# Nanobody variants against a RelE/ParE family toxin

The target was a bacterial type II toxin-antitoxin system toxin of the RelE/ParE family.

Target sequence: MSYQVLVGHEAEKTIVKLDRTTAGRIRDQIRKIAANPFDPRISNQLKMTPEKRYSRVGDWRIVYEVNEIQKVIDVSAVQHRSRVYKELKK

Starting nanobody, numbered sequentially along the chain: EVQLVESGGGLVQPGRSLTLSCAASGSTLAGYTLGWYRQAPGKQRELVAAITRVYIQYADSVKGRFTISRDNAKNSIYLQMNSLRPEDTALYYCARHELGKPIKIYWGQGTQVTVSS

Backbone model:
Amino acid sequence: MSYQVLVGHEAEKTIVKLDRTTAGRIRDQIRKIAANPFDPRISNQLKMTPEKRYSRVGDWRIVYEVNEIQKVIDVSAVQHRSRVYKELKK
Amino acid sequence: EVQLVESGGGLVQPGRSLTLSCAASGSTLAGYTLGWYRQAPGKQRELVAAITRVYIQYADSVKGRFTISRDNAKNSIYLQMNSLRPEDTALYYCARHELGKPIKIYWGQGTQVTVSS
Repeated sequence: MSYQVLVGHEAEKTIVKLDRTTAGRIRDQIRKIAANPFDPRISNQLKMTPEKRYSRVGDWRIVYEVNEIQKVIDVSAVQHRSRVYKELKK
Repeated sequence: EVQLVESGGGLVQPGRSLTLSCAASGSTLAGYTLGWYRQAPGKQRELVAAITRVYIQYADSVKGRFTISRDNAKNSIYLQMNSLRPEDTALYYCARHELGKPIKIYWGQGTQVTVSS
């Protein structure tokens, strides 16, 4: 069983505004994250906020948190590459 | 406080179809992640399907056979279950998820689905 995906309000707002192709690629990546949220090929840990991880899709980053107890992935943001630096503070 | 009531369960033969319904009262379902879970005797409750505004998810065991949908005007969600198998026998629960730490889940009372020859 893969993890259940919850999509936060800010992430939803971003996804609904994307072109069809980009939104589809992001949804496909979310499926991969749900199947293995710690796969080192697609997942990176944030240093300053260790409970959060991110995954790349072109110029976009999917920011999420894994709740192992409830088996839930909380997708909190989908951000363009330039914005992600705030979430990736060293 | 939201209250969730499932209906549509029953006894059916393998290969047949059922539609489960979940009606909410006391609060809206709009804007929330909604799901169907099931629990067979002696097993853990498992996710069957979930729906958000931008994403739909199914358990691998039901993909291609079950379809989740939402009707915000009726404050309801549905699970269309086709090609039912004996292993689909379970108590099916509707759920509304609230983001937080921890995630809060509002559960219905469940509706029994039994698939037997």

All structures and effects came from comparing computer predictions, and none was measured.

## Variant 1: T52S, Q57L and P102K

In the binder's CDR2, Thr52 grazed target Val5, Val7 and Glu12, while Gln57 hydrogen-bonded to the backbone of target Tyr3 and Val5 and lay against Gln4. Pro102 in CDR3 brushed target Gln70. Relative to the starting design, the predicted binding outcome of T52S, Q57L and P102K was a loss. No reliable pose emerged, so the blame could not be assigned, and the start was retained.

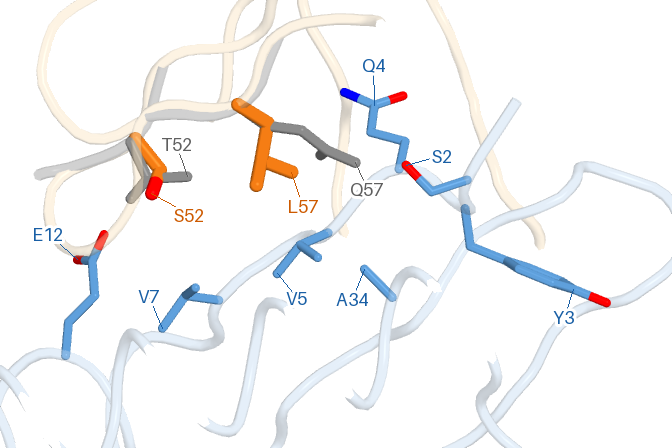
Q57L and T52S overlaid on the earlier pose near target Tyr3, Val5 and Glu12, with old side chains gray, new ones orange and target residues blue. The close-ups each come from a single predicted structure, whose polar contacts are dashed; the description keeps to bonds found in a majority of the models.

## Variant 2: A50R, R53S and L99I

In CDR2, Ala50 just reached target Gln4, and Arg53 met target Glu12 through packing and a backbone hydrogen bond. Leu99 in CDR3 rested on target Leu6. Together, A50R, R53S and L99I impaired modelled binding and were set aside. The binder could not be placed with confidence, leaving the cause unresolved.

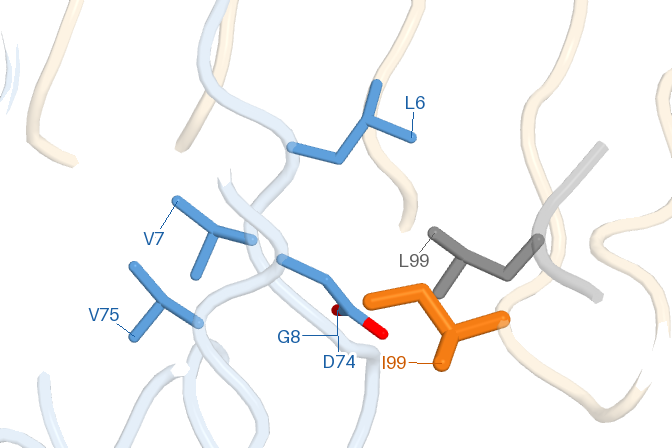
L99I beside target Leu6, Gly8 and Asp74.

## Variant 3: T33P, T52S and Q57L

Thr33 in CDR1 lay against target Leu6. Binder Thr52 made only glancing contacts, and binder Gln57 bonded to the target backbone. On the predictions, T33P, T52S and Q57L amounted to a non-event for binding, and the start remained the best design so far.

Binder Pro33 still met target Leu6, binder Ser52 had no stable partner, and binder Leu57 leaned on target Arg31. Hydrogen bonds from binder Tyr37 to target Gln4 and from binder Arg53 to target Glu12 disappeared. Binder Tyr55 left target Arg27, reached Val7 and bonded to the Val5 backbone, which may have offset those losses.

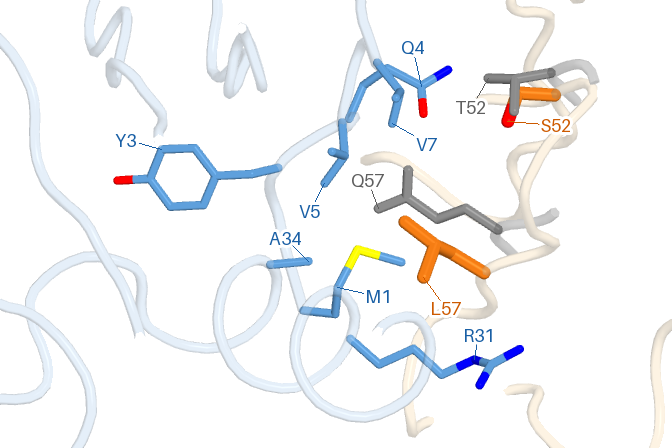
Q57L and T52S near target Val5, Val7 and Arg31.

## Variant 4: V54L

Val54 in CDR2 sat among target Val7, Glu12 and Ile15, where a strand met a helix. Compared with the best design so far, V54L was predicted to reduce affinity, so valine stayed. There was no dependable pose to inspect, but the longer leucine may have overfilled a space suited to valine.

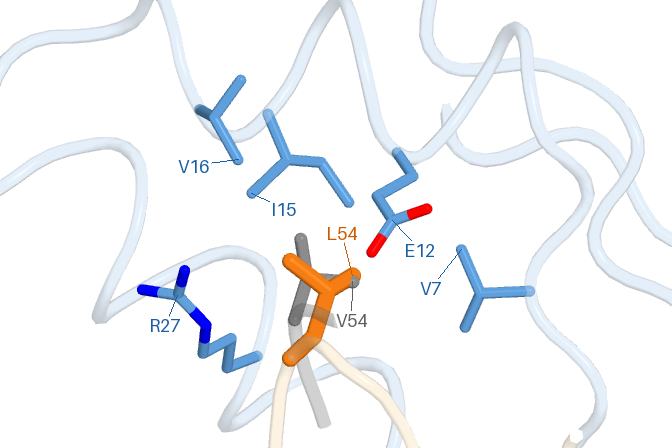
V54L among target Val7, Glu12 and Ile15.

## Variant 5: L99R

Leu99 in CDR3 rested on Leu6, a strand residue of the target. With L99R, the modelled complex seemed far more tightly bound, and this became the best design so far.

Binder Arg99 kept the contact with target Leu6, extended to Gly8 and Asp74, and formed a salt bridge with that aspartate. Arginine has a hydrocarbon stem and a positive tip, so it probably preserved leucine's packing while pairing with a charge that leucine could not use.

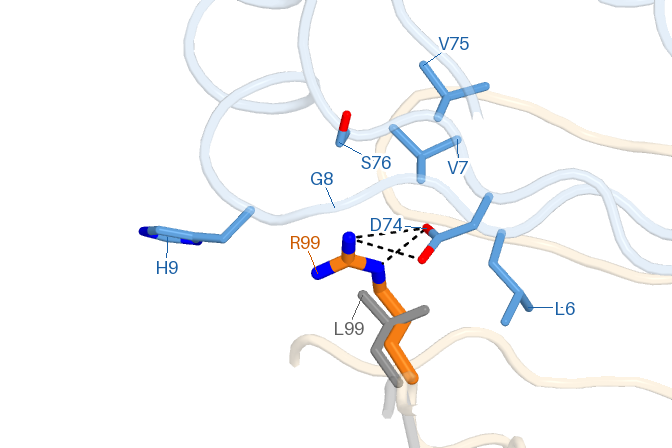
L99R with target Leu6, Gly8 and Asp74.

## Variant 6: H97F

His97 in CDR3 lay against target Gln4 and Leu6 and hydrogen-bonded to the glutamine. With H97F applied, predicted binding was enhanced, and the replacement was carried forward alongside L99R.

Binder Phe97 covered the same residues without the hydrogen bond. Elsewhere, binder Arg53 lost its backbone bond to target Glu12 and its contact with target Val16. The larger, nonpolar ring probably suited the surface around target Leu6 well enough to outweigh these losses.

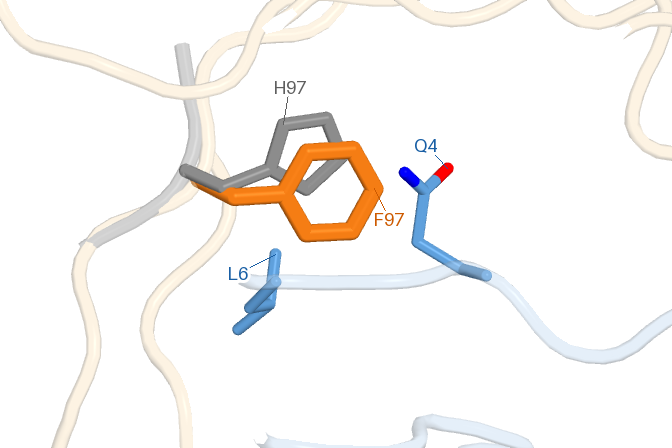
H97F against target Gln4 and Leu6.

## Variant 7: I56Y

Ile56 in CDR2 only skimmed target Arg31. Against the best design so far, the computed binding outcome for I56Y was a wash, and isoleucine was kept. Binder Tyr56 made a backbone hydrogen bond to target Arg31, but such a bond need not depend on the side chain, and the ring apparently added little.

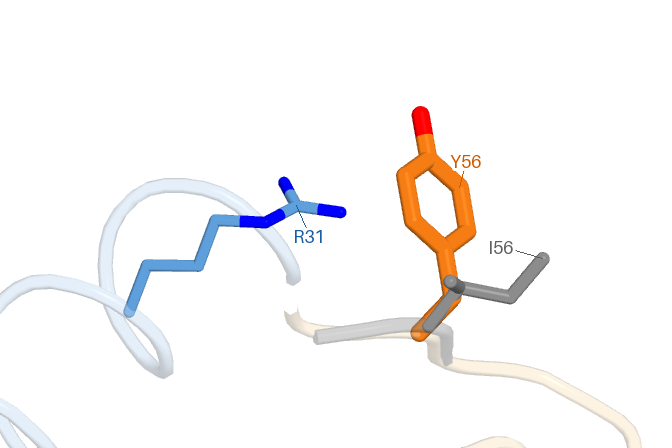
I56Y next to target Arg31.

## Variant 8: Q57L

Binder Gln57 hydrogen-bonded to the backbone of target Tyr3 and Val5 and now also packed against that valine. Q57L was instructive as a lone replacement, because it impaired predicted binding. It was not kept.

Binder Leu57 made only faint contact with target Ser2, Tyr3, Arg31 and Ala34, and binder Tyr37 lost its bond to target Gln4. New contacts from binder Thr33, Ile56 and Phe97 did not compensate. In this setting, leucine probably gave up glutamine's hydrogen bonds without finding a snug fit in return.

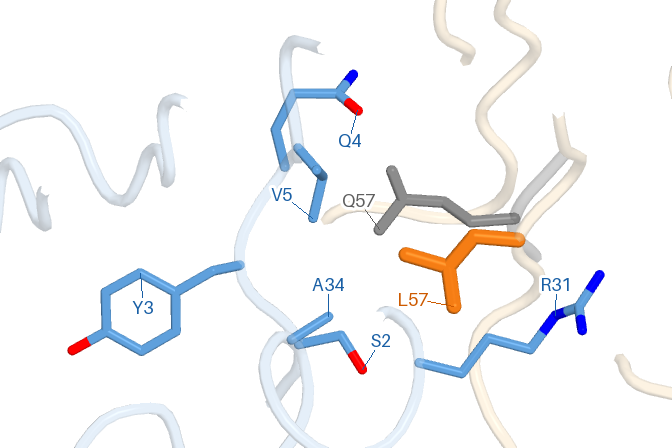
Q57L near target Tyr3, Val5, Arg31 and Ala34.

## Variant 9: R53Y, Y55F and Q57L

Within CDR2, Arg53 lay on target Glu12, and Tyr55 nestled among target Val5, Arg27, Ile30 and Arg31. Binder Gln57 held the target backbone. As modelled, R53Y, Y55F and Q57L were a loss for binding, and none was retained.

Binder Tyr53 added contact with target Val16, and binder Phe55 kept the tyrosine's partners. Binder Leu57 traded the backbone bonds for packing against target Arg31, and binder Tyr37 again lost its hydrogen bond. Q57L had been unfavorable alone and plausibly contributed, though the other replacements were not isolated.

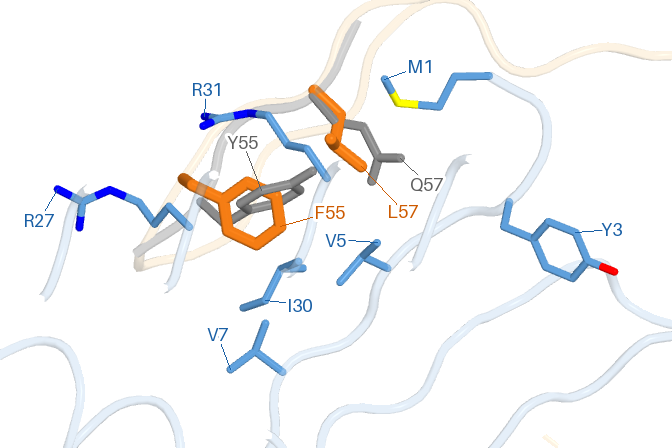
Y55F and Q57L with target Val5, Arg27, Ile30 and Arg31.

## Variant 10: T33I

Thr33 in CDR1 sat against target Leu6. Compared with the best design so far, T33I was predicted to reduce affinity greatly, so threonine stayed.

Binder Ile33 still met target Leu6, and binder Arg53 even regained its backbone bond to target Glu12 and its contact with Val16. These contacts did not explain the loss, although the position may have had little room for extra bulk.

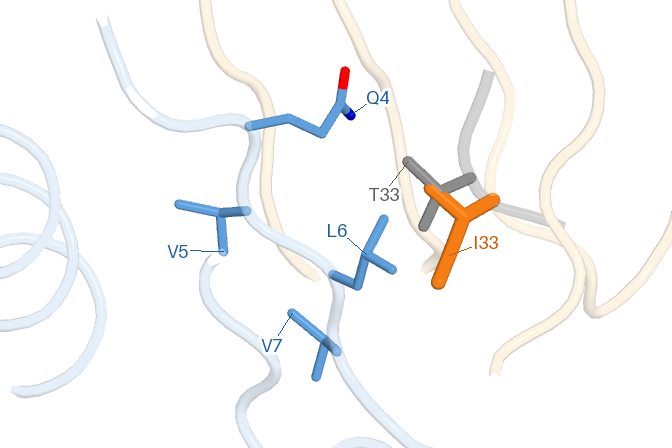
T33I beside target Gln4, Val5, Leu6 and Val7.

## Variant 11: R53H

Arg53 in CDR2 rested against Glu12 on a target helix. With R53H, the predicted complex seemed about as tightly bound, and arginine was retained. Histidine lay against the same glutamate, suggesting that arginine's length and full charge were not essential here.

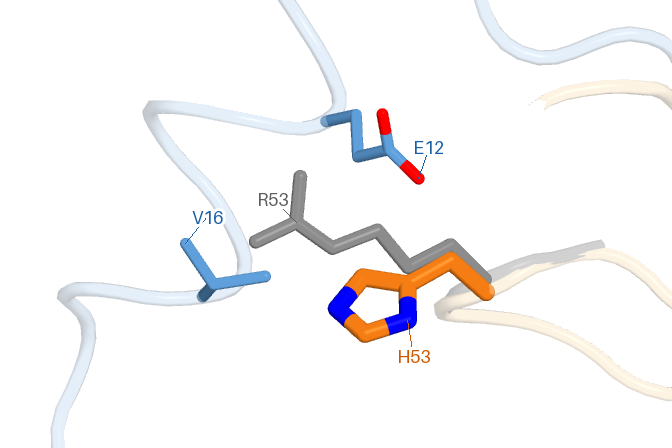
R53H near target Glu12 and Val16.

## Variant 12: Q57E

Binder Gln57 was hydrogen-bonded to the backbone of target Tyr3 and Val5. With Q57E applied, binding was expected to weaken, and the replacement was dropped.

Binder Glu57 formed a salt bridge with target Arg31 in place of the backbone bonds and the packing on Val5. Glutamate lacks glutamine's hydrogen-bond donor, and the new charge pair was apparently a poor exchange for contact with the strand.

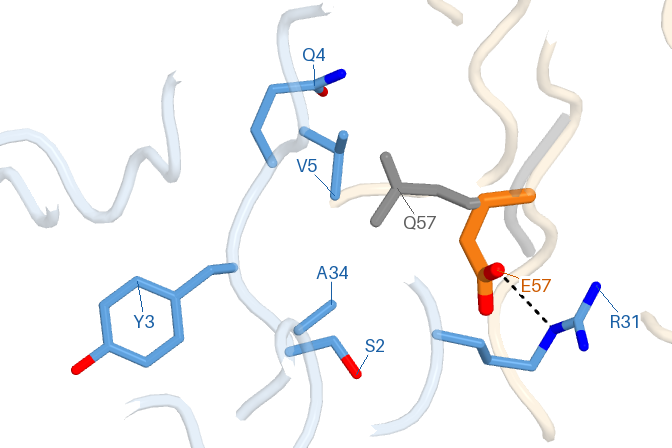
Q57E with target Tyr3, Val5 and Arg31.

## Variant 13: T33P, Y55L and Q57I

Binder Thr33 touched target Leu6, binder Tyr55 spanned target Val5, Arg27, Ile30 and Arg31, and binder Gln57 bonded to the target backbone. Against the best design so far, the predicted binding outcome for T33P, Y55L and Q57I was a gain, and all three were carried forward.

Binder Pro33 stayed on target Leu6, binder Leu55 met target Arg27 and Ile30, and binder Ile57 packed against target Val5 without glutamine's hydrogen bonds. Target Gln4 lost its bond to binder Tyr37 but gained a backbone bond with binder Leu34, while framework Glu46 and Leu47 reached target Met1 and Ser2, respectively. The binder may have settled into a slightly different fit that favored nonpolar packing, though no single replacement could be credited.

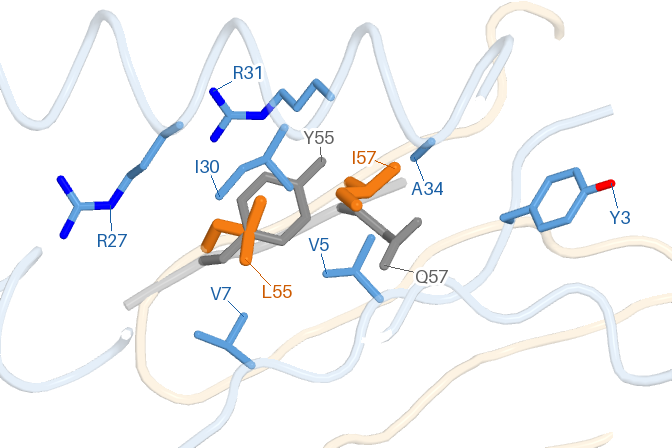
Y55L and Q57I among target Val5, Arg27 and Ile30.

## Variant 14: A30G, I57L and K101P

Ala30 in CDR1 had no lasting target contact, Ile57 in CDR2 lay on target Val5, and Lys101 in CDR3 formed a salt bridge with target Glu65. A30G, I57L and K101P were worth a look because they hardly moved predicted binding. They were not adopted.

Binder Gly30 and Pro101 had no steady partners, binder Leu57 touched target Val5 and Arg31, and binder Ile103 gained packing on target Gln70. Either the salt bridge contributed little or the added packing balanced its loss.

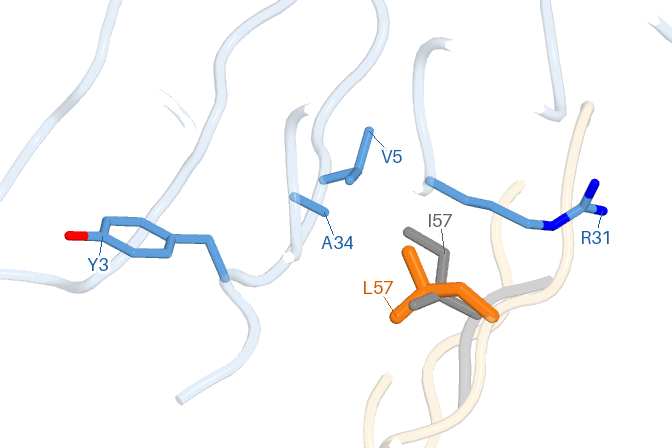
I57L near target Val5 and Arg31.

## Variant 15: I105H

Ile105 in CDR3 leaned on Gln70 in a target loop. Judged by the predictions, I105H was a non-event for binding, and isoleucine stayed. Binder His105 hydrogen-bonded to that glutamine, while binder Arg99 lost its packing against target Asp74. The loop seemed to accept either a polar or a nonpolar neighbor.

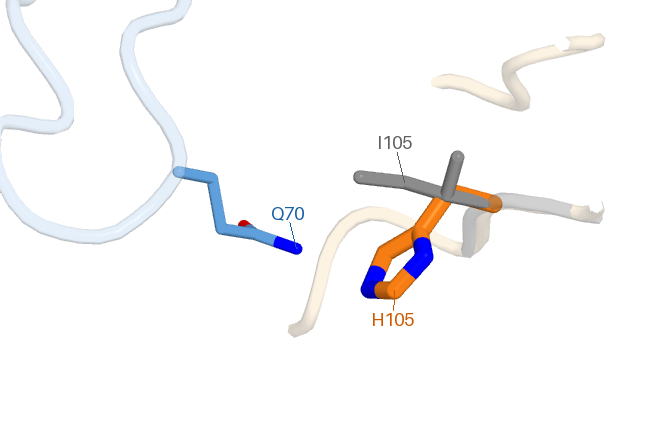
I105H beside target Gln70.

## Variant 16: I57V

Ile57 in CDR2 packed against target Val5. Compared with the best design so far, I57V was predicted to preserve affinity, and it was not taken forward. The shorter valine only grazed target Val5 and Arg31, and binder Arg99 lost its packing on target Asp74. Close packing at binder position 57 was apparently not critical in this setting.

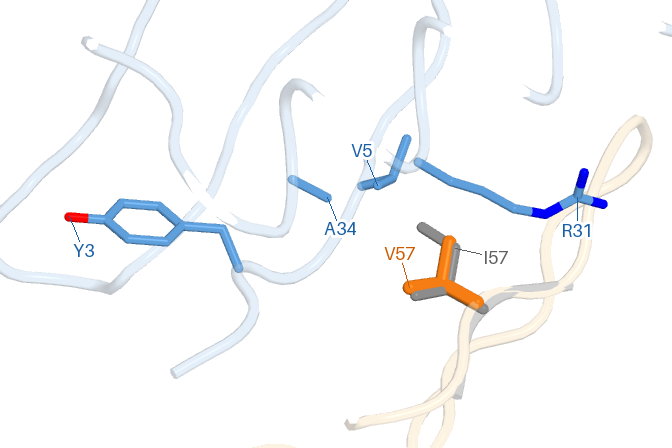
I57V with target Tyr3, Val5, Arg31 and Ala34.

## Variant 17: Y58F

Tyr58 in CDR2 made marginal contact with target Ser2. With Y58F, the computed complex seemed just as tightly bound, so tyrosine remained. Phenylalanine brushed the same serine, suggesting that the hydroxyl did little at the interface.

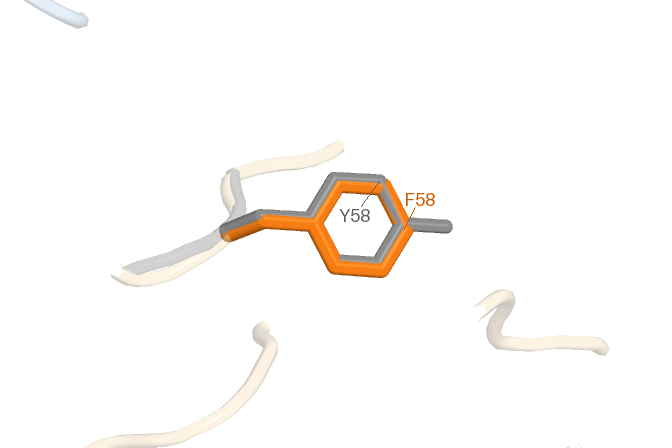
Y58F, with no target residue close enough to be drawn.

## The final design and what the target favored

The best design overall carried T33P, Y55L, Q57I, H97F and L99R. It was predicted to bind far better than the start, with a confidently modelled interface.

Final sequence: EVQLVESGGGLVQPGRSLTLSCAASGSTLAGYPLGWYRQAPGKQRELVAAITRVLIIYADSVKGRFTISRDNAKNSIYLQMNSLRPEDTALYYCARFERGKPIKIYWGQGTQVTVSS

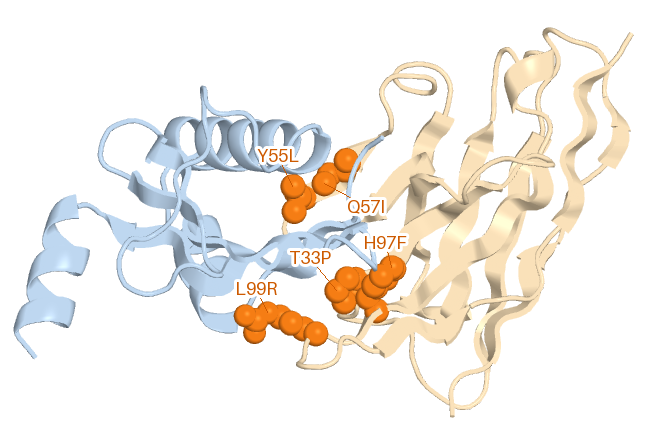
The final complex, with the target pale blue, the binder pale orange and side chains that differ from the start as orange spheres.

The predictions favored a binder that covered target Leu6 and paired a positive charge with nearby Asp74. Binder Arg99 did both and gave the largest gain, while phenylalanine outperformed histidine at position 97. Binder Ile103 and a compact threonine or proline at 33 completed that patch. Toward the target's helices, the predictions favored binder Val54, with a hydrophobic residue at 55 against target Arg27 and Ile30.

Binder position 57 depended on its surroundings. Alongside Thr33, glutamine with its bonds to the target backbone was preferred to leucine or glutamate. Alongside Pro33 and Leu55, designs with isoleucine, leucine or valine there fared alike. Binder positions 53, 56, 58 and 105 each tolerated the single replacement tried. The changes to avoid, on these predictions, were isoleucine at 33, leucine at 54, and exchanging Gln57 for leucine or glutamate on its own.